Researcher: The target is VirK from Xanthomonas: MKHAHYRAIAFVMLSHIAVAADARDTLSALASATPLQATYADETPRGLSQVVLGRQRIVFGNANVELVTRYQGTLKTHPRADEDFFSNTMDGADLYSVTNRNDEGFRKLGSSHIRSVALLRETDAQGAASLVLCLSDYEDLNHYFYKDRTFTTCTRFSLGKGALALPHEPGASVR

The starting minibinder is: MEEVRRFVESLSAEQVKEYLRAVKARIKRLRFRLAEGVNADEVDRALNLAQATRRVAFDYYEHNIYLPEQARR

Predicted starting complex, target first:
Amino acid sequence: MKHAHYRAIAFVMLSHIAVAADARDTLSALASATPLQATYADETPRGLSQVVLGRQRIVFGNANVELVTRYQGTLKTHPRADEDFFSNTMDGADLYSVTNRNDEGFRKLGSSHIRSVALLRETDAQGAASLVLCLSDYEDLNHYFYKDRTFTTCTRFSLGKGALALPHEPGASVR
Amino acid sequence: MEEVRRFVESLSAEQVKEYLRAVKARIKRLRFRLAEGVNADEVDRALNLAQATRRVAFDYYEHNIYLPEQARR
């Protein structure tokens, strides 16, 4: 069902009934040796500001920390959304469990107990693409329905090398 | 944690919501500091305490304020 209508879905609704040939999970689709940089570097802890994506891992280069990942599926929205406490704004994101443990290293990412990652690809009204990466202490998909229980921190990364889309930042920088 | 429970039980529904927002803000600041690495052991302990506090206050909010309000609709 297409419930993530307002993050990346406008692209899908406008483009095609069929997904454009690539139904792979986000890590498989975006795996590359090229580092991604945080869109808002000045507001991002240095350890979270750069990532390299592999098919089964995410490497935070500035923290020198690797998350080994296993794809779990697409995150579903909780039916009883509450803006402050029961909302989940990551509808349609790909969920990955983190299978390795590294308490000391994971502290550099904001929690020694990181157990999962949610990845959401977004495109703004000007066509600039970004990746929202959210870390969580919970592995259970049911906990992703509760904003304050599930996400440790979210960081936005720019995807747009070669994109000629208008470069205004998504979310319009209410800094 | 019994003191946190007694404290939140003394608050109005709006005061509990304000308290939860304040604890959420403190947790966000502590996570940022933990990621920066300064005083990591002390920050980690403070974060664990703040999350335990949040769990108690949030459990009270959910069962005594949120769910009863939903049932009246």

Modeller: The structures and binding effects are all computed, not measured, and may be mistaken.

Researcher: In the first step, does L34R/L47A in the binder help or hurt?

Modeller: It is predicted to hurt. L34, on helix 2, rests against the target's R107 and G110, while L47, on helix 3, only grazes G110. The variant has no reliable pose. An arginine might repel the target's R107, but either mutation could be responsible. The starting design remains the reference, the best so far, on which each step builds.

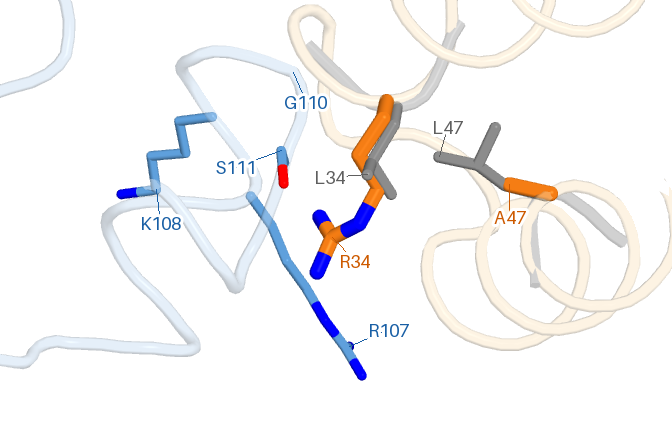
L34R/L47A overlaid on the reference pose near the target's R107 and G110, with old side chains gray, new ones orange and target residues blue. Each close-up shows one of several predicted models, with close polar atoms joined by dashes; only those that persist from model to model count as bonds in the text.

Researcher: Should Y66A be avoided?

Modeller: Yes, predicted binding drops. Y66, on helix 3, lies against the target's F86, and without it the placement becomes uncertain. Alanine is probably too small to replace that aromatic contact, so the tyrosine stays.

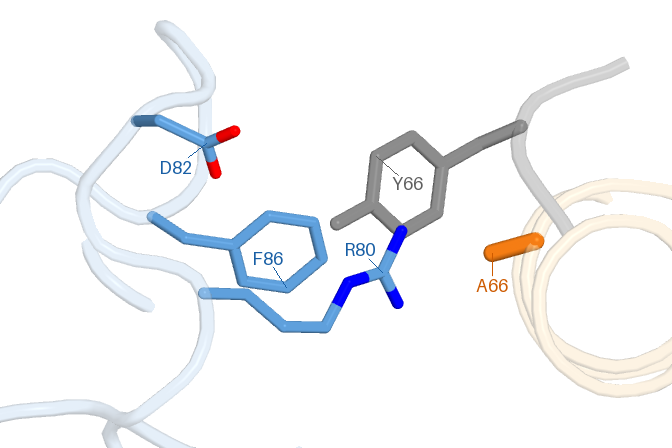
Y66A beside the target's R80, D82 and F86.

Researcher: Which direction does binding move with L34F/L47H?

Modeller: Downward in the prediction, with no dependable pose. Both leucines near the target's G110 become rigid rings, which may fit poorly so close to its backbone. Their effects can't be separated, and neither is kept.

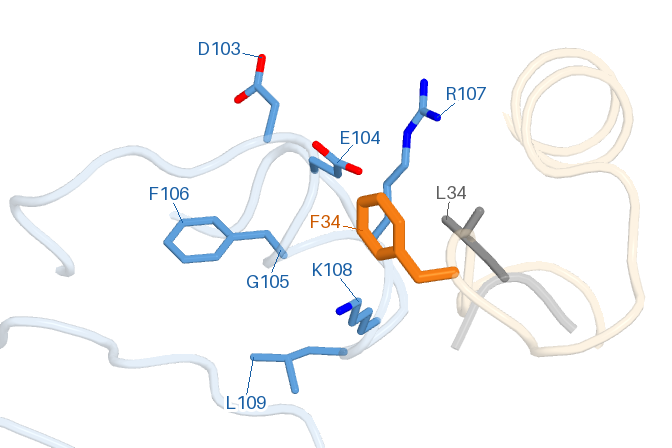
L34F overlaid on the reference pose near the target's F106, R107 and K108.

Researcher: Does R31K help or hurt?

Modeller: It hurts predicted binding and is dropped. R31, on helix 2, hydrogen-bonds to the backbone of the target's F151 and touches T152. Lysine keeps the charge, yet the binder finds no clear position, so positive charge alone seems insufficient here.

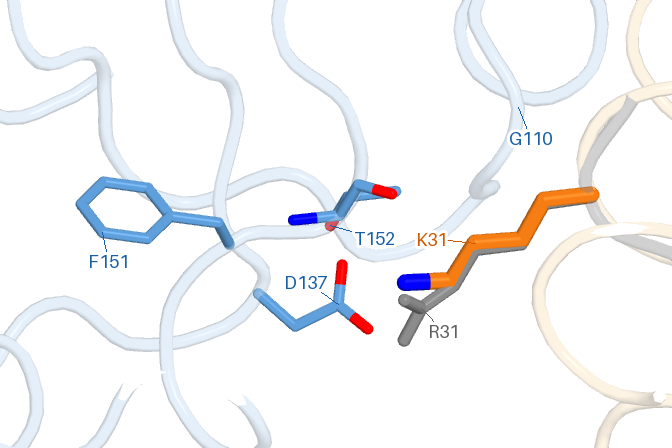
R31K overlaid on the reference pose near the target's D137, F151 and T152.

Researcher: Should R21V/D41R be avoided?

Modeller: Yes, binding is expected to fall. R21 on helix 2 forms a salt bridge with the target's D84, and D41 on helix 3 forms one with its R107. Valine can't pair with an acid, and arginine would set like charges together. Either could explain the unresolved pose, and both are discarded.

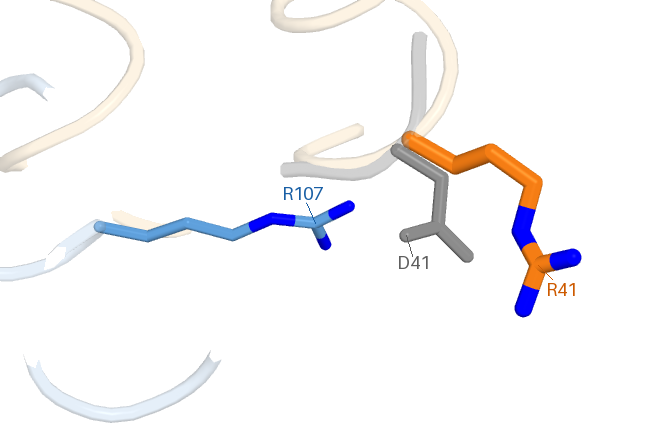
D41R overlaid on the reference pose beside the target's R107.

Researcher: Which way does binding go with L20P?

Modeller: Down, as modelled. L20 leans on the target's F85 from helix 2. Proline offers less hydrophobic reach and lacks the backbone NH a helix needs, which may be why no convincing complex emerges. The reference is unchanged.

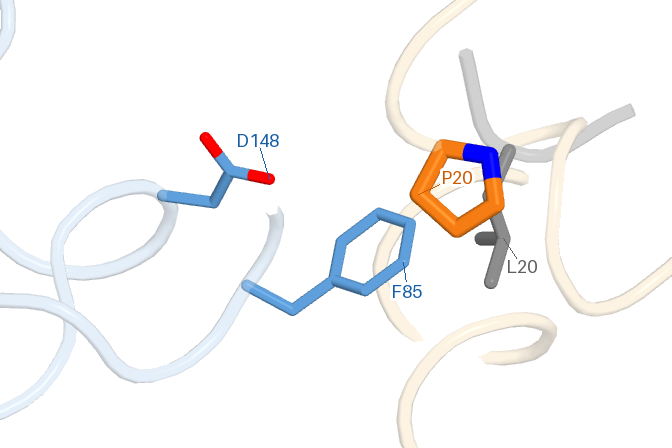
L20P overlaid on the reference pose near the target's F85 and D148.

Researcher: Does R54W help or hurt?

Modeller: It helps, by the prediction. R54, on helix 3, touches only the target's D148, forming a salt bridge. Tryptophan hydrogen-bonds to that aspartate and spreads across it and the target's F85, T150 and F151. Covering this largely aromatic patch seems worth more than the charge pair.

Elsewhere, the binder's R55 meets the target's F151 and Y66 meets its E83, while R31 loses its backbone hydrogen bond. R54W enters the reference.

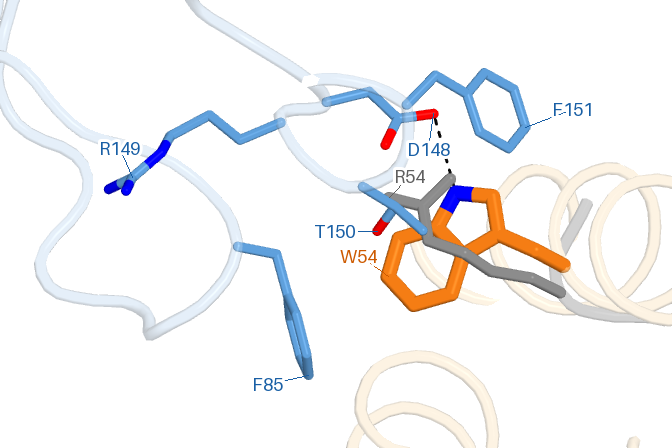
R54W among the target's F85, D148, T150 and F151.

Researcher: Should Q51K be avoided?

Modeller: No, it boosts predicted binding and is carried forward. Q51, on helix 3, hydrogen-bonds to the target's D137 and lies against F151. Lysine keeps the F151 contact, forms a salt bridge with D137 and adds a hydrogen bond to the target's S111. Its long stem and charged tip appear to suit an aromatic ring beside an acid. The binder's Y66 lets go of the target's E83.

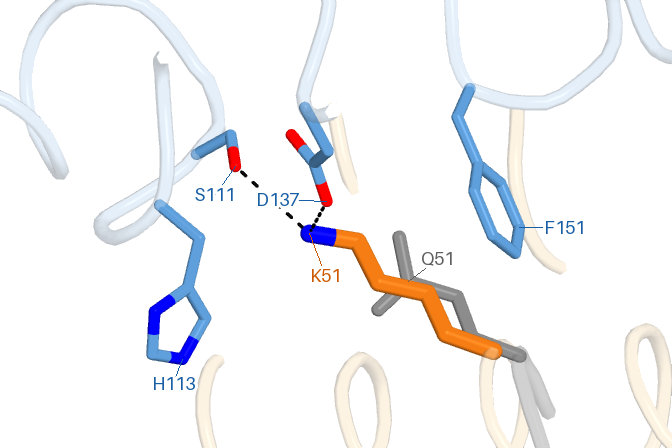
Q51K with the target's S111, D137 and F151.

Researcher: Which direction does binding move with D41W?

Modeller: Sharply downward in the model, and the pose becomes unreliable. The salt bridge to the target's R107 is given up for a bulky neutral ring. Together with the earlier D41R pair, this suggests the position wants an acid, so D41 stays.

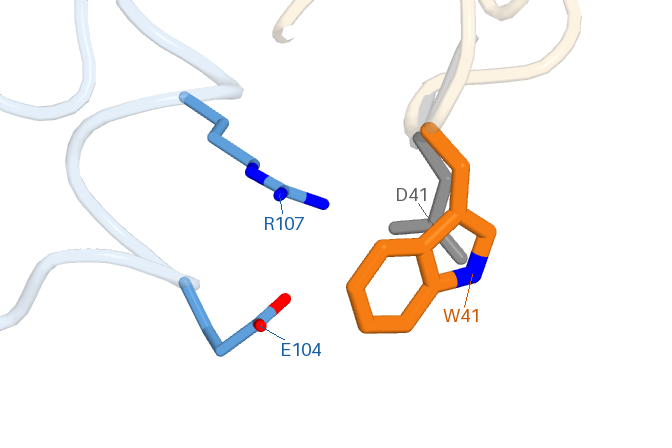
D41W overlaid on the reference pose near the target's E104 and R107.

Researcher: Does F58W help or hurt?

Modeller: Neither; predicted binding is about the same. On helix 3, both rings sit against the target's F85 and F86. The larger one finds no new partner, which may be why it adds nothing. The reference keeps F58.

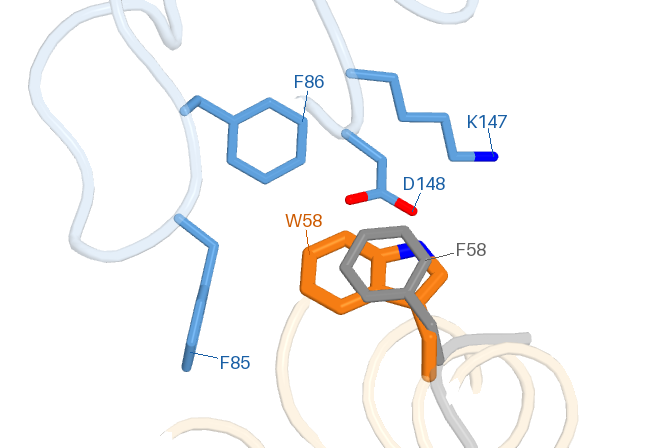
F58W beside the target's F85 and F86.

Researcher: Should I27L/L34H be avoided?

Modeller: Yes, expected binding drops steeply, leaving no trustworthy pose. I27, on helix 2, contacts the target's T150 and F151, and leucine changes its branching. Histidine puts a polar ring where L34 meets the target's R107 and G110. This step alone can't apportion the loss, and neither is kept.

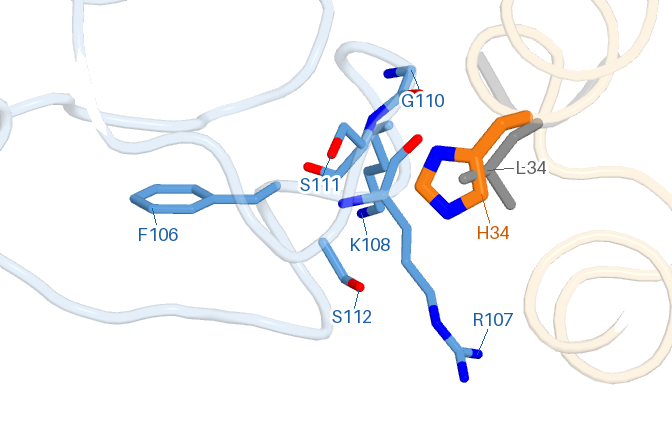
L34H overlaid on the reference pose near the target's R107, G110 and S111.

Researcher: Which way does binding go with L34H alone?

Modeller: Far downward in the prediction, again without a settled pose. Histidine is therefore enough to cause a large loss, and I27L remains an open question. The target's G110 and the stem of R107 seem to prefer an aliphatic partner, consistent with the arginine and phenylalanine variants. L34 stays.

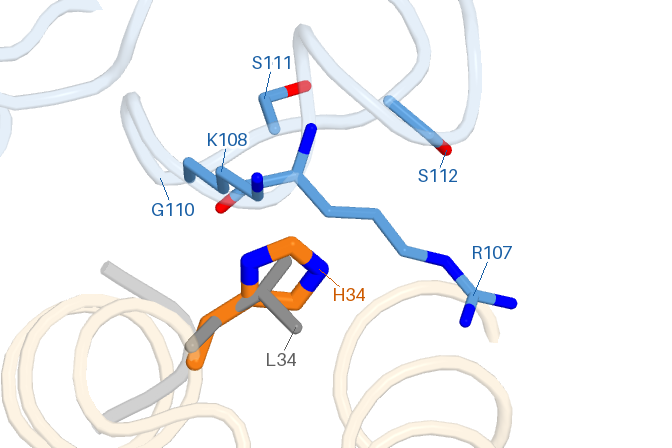
L34H overlaid on the reference pose beside the target's R107, K108 and G110.

Researcher: Does R31M help or hurt?

Modeller: It is predicted to help, and joins the reference. Going into this step, R31 has a salt bridge with the target's D137, hydrogen bonds to T153 and the F151 backbone, and contact with F151 itself. Methionine gives up those polar bonds and simply nestles against F151 and T153.

The contacts don't fully explain the gain. An uncharged chain may be easier to bury on this strand edge, especially with the binder's K51 already pairing with D137. That fits lysine faring poorly, though it was tried in an earlier background.

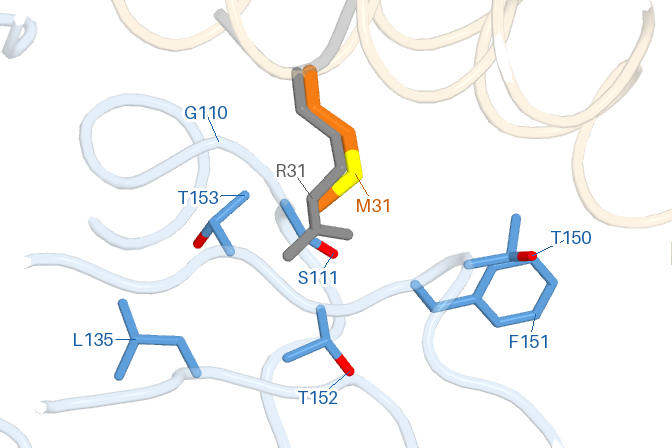
R31M near the target's F151, T152 and T153.

Researcher: Should M31E/L34K be avoided?

Modeller: Yes, computed binding falls a long way and the placement is unclear. Both hydrophobic contacts become charged: glutamate by the target's F151, and lysine by its positive R107. Either could be costly, and neither is retained.

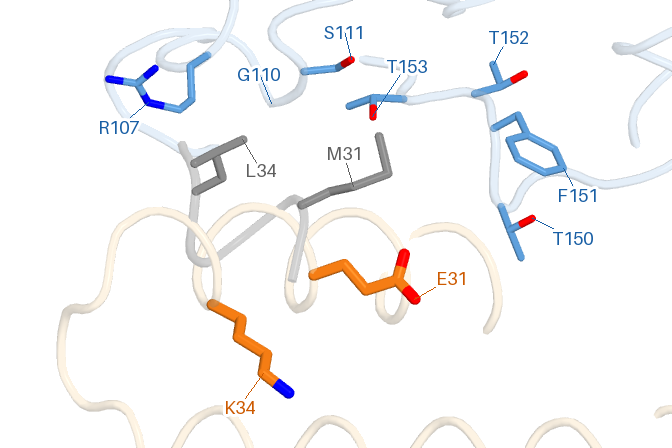
M31E/L34K near the target's R107, G110, F151 and T153.

Researcher: Which direction does binding move with K24R/K51I?

Modeller: Steeply downward, as predicted, with no credible pose. K24, on helix 2, hydrogen-bonds to the backbone of the target's D84 and touches T150, which arginine could plausibly also do. Isoleucine can't reproduce K51's bonds to the target's D137 and S111. That makes it the likelier cause, though it isn't isolated. The pair is dropped.

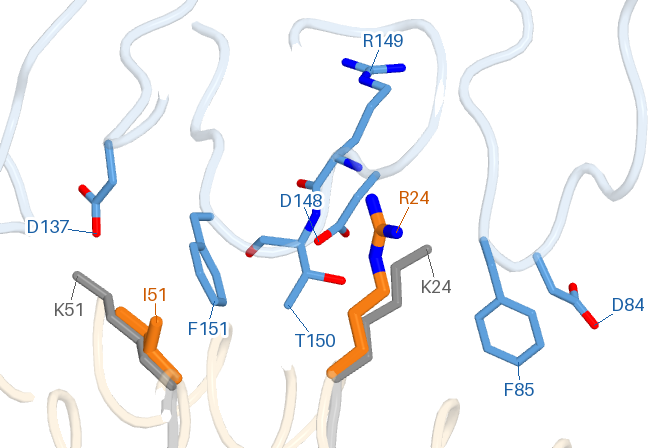
K24R/K51I overlaid on the reference pose near the target's D84, D137, T150 and F151.

Researcher: Does D44E help or hurt?

Modeller: It hurts in the model. On helix 3, either acid lies against the target's R107, forms a salt bridge with it and hydrogen-bonds to S112, so the contacts don't account for the loss. Glutamate may pay for its extra flexibility. D44 stays.

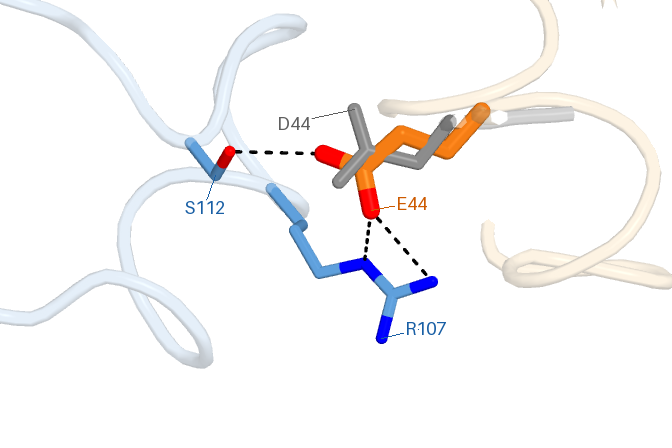
D44E with the target's R107 and S112.

Researcher: Should K24R/F32H be avoided?

Modeller: No, predicted binding improves, and both are kept. R24 retains lysine's contacts with the target's D84 backbone and T150, while adding a salt bridge to D148 and contact with F85. H32, on helix 2, rests on the target's P45 as phenylalanine did. The binder's Y66 also gains a hydrogen bond to the target's R80.

The new contacts point toward arginine, but neither mutation is tested alone. Its tolerance here also strengthens the suspicion against K51I.

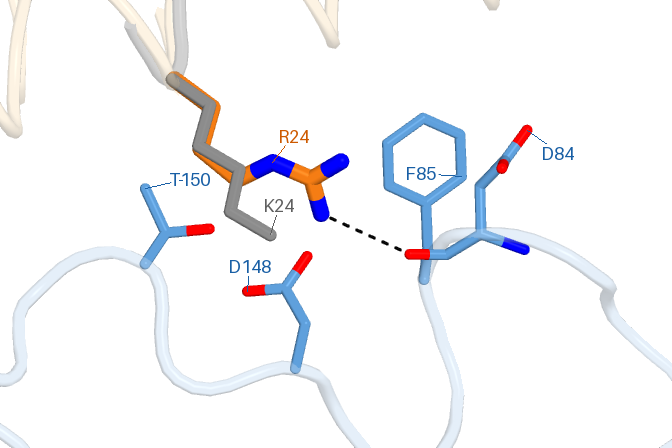
K24R among the target's D84, F85, D148 and T150.

Researcher: Which design is best overall?

Modeller: The one carrying K24R/R31M/F32H/Q51K/R54W, which has a confidently modelled interface and far better predicted binding than the start: MEEVRRFVESLSAEQVKEYLRAVRARIKRLMHRLAEGVNADEVDRALNLAKATWRVAFDYYEHNIYLPEQARR

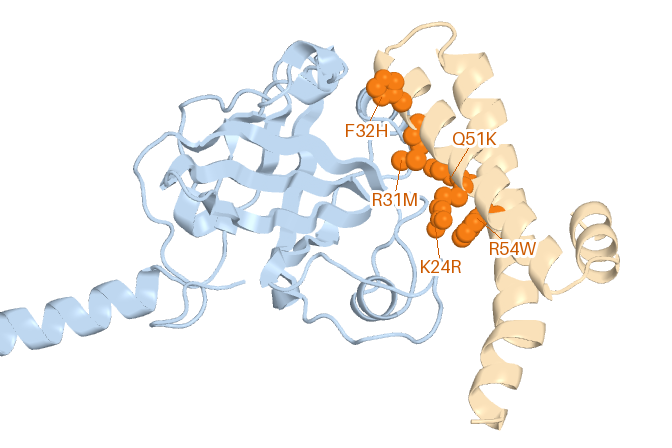
The final complex, with the target pale blue, the binder pale orange and side chains that differ from the start as orange spheres.

Researcher: What does this target want from a binder?

Modeller: The predictions favor broad nonpolar coverage of two patches. The target's F85 and F86 take the binder's L20 and aromatic rings at 58, 61 and 66. Its T150 and F151 take I27 and M31, with tryptophan at 54 spanning both patches. Leucine at 34 suits the target's R107 and G110, while H32 and A35 cover its P45.

Around these, the predictions favor complementary charges: aspartates at binder positions 41 and 44 for the target's R107, lysine at 51 for D137, and arginines at 21 and 24 for D84 and D148.

They argue against proline at 20, lysine at 31, histidine at 34, tryptophan at 41, glutamate at 44 and alanine at 66. Charges or other rings at 34, and isoleucine at 51, also look unfavorable, though that evidence comes only from paired mutations.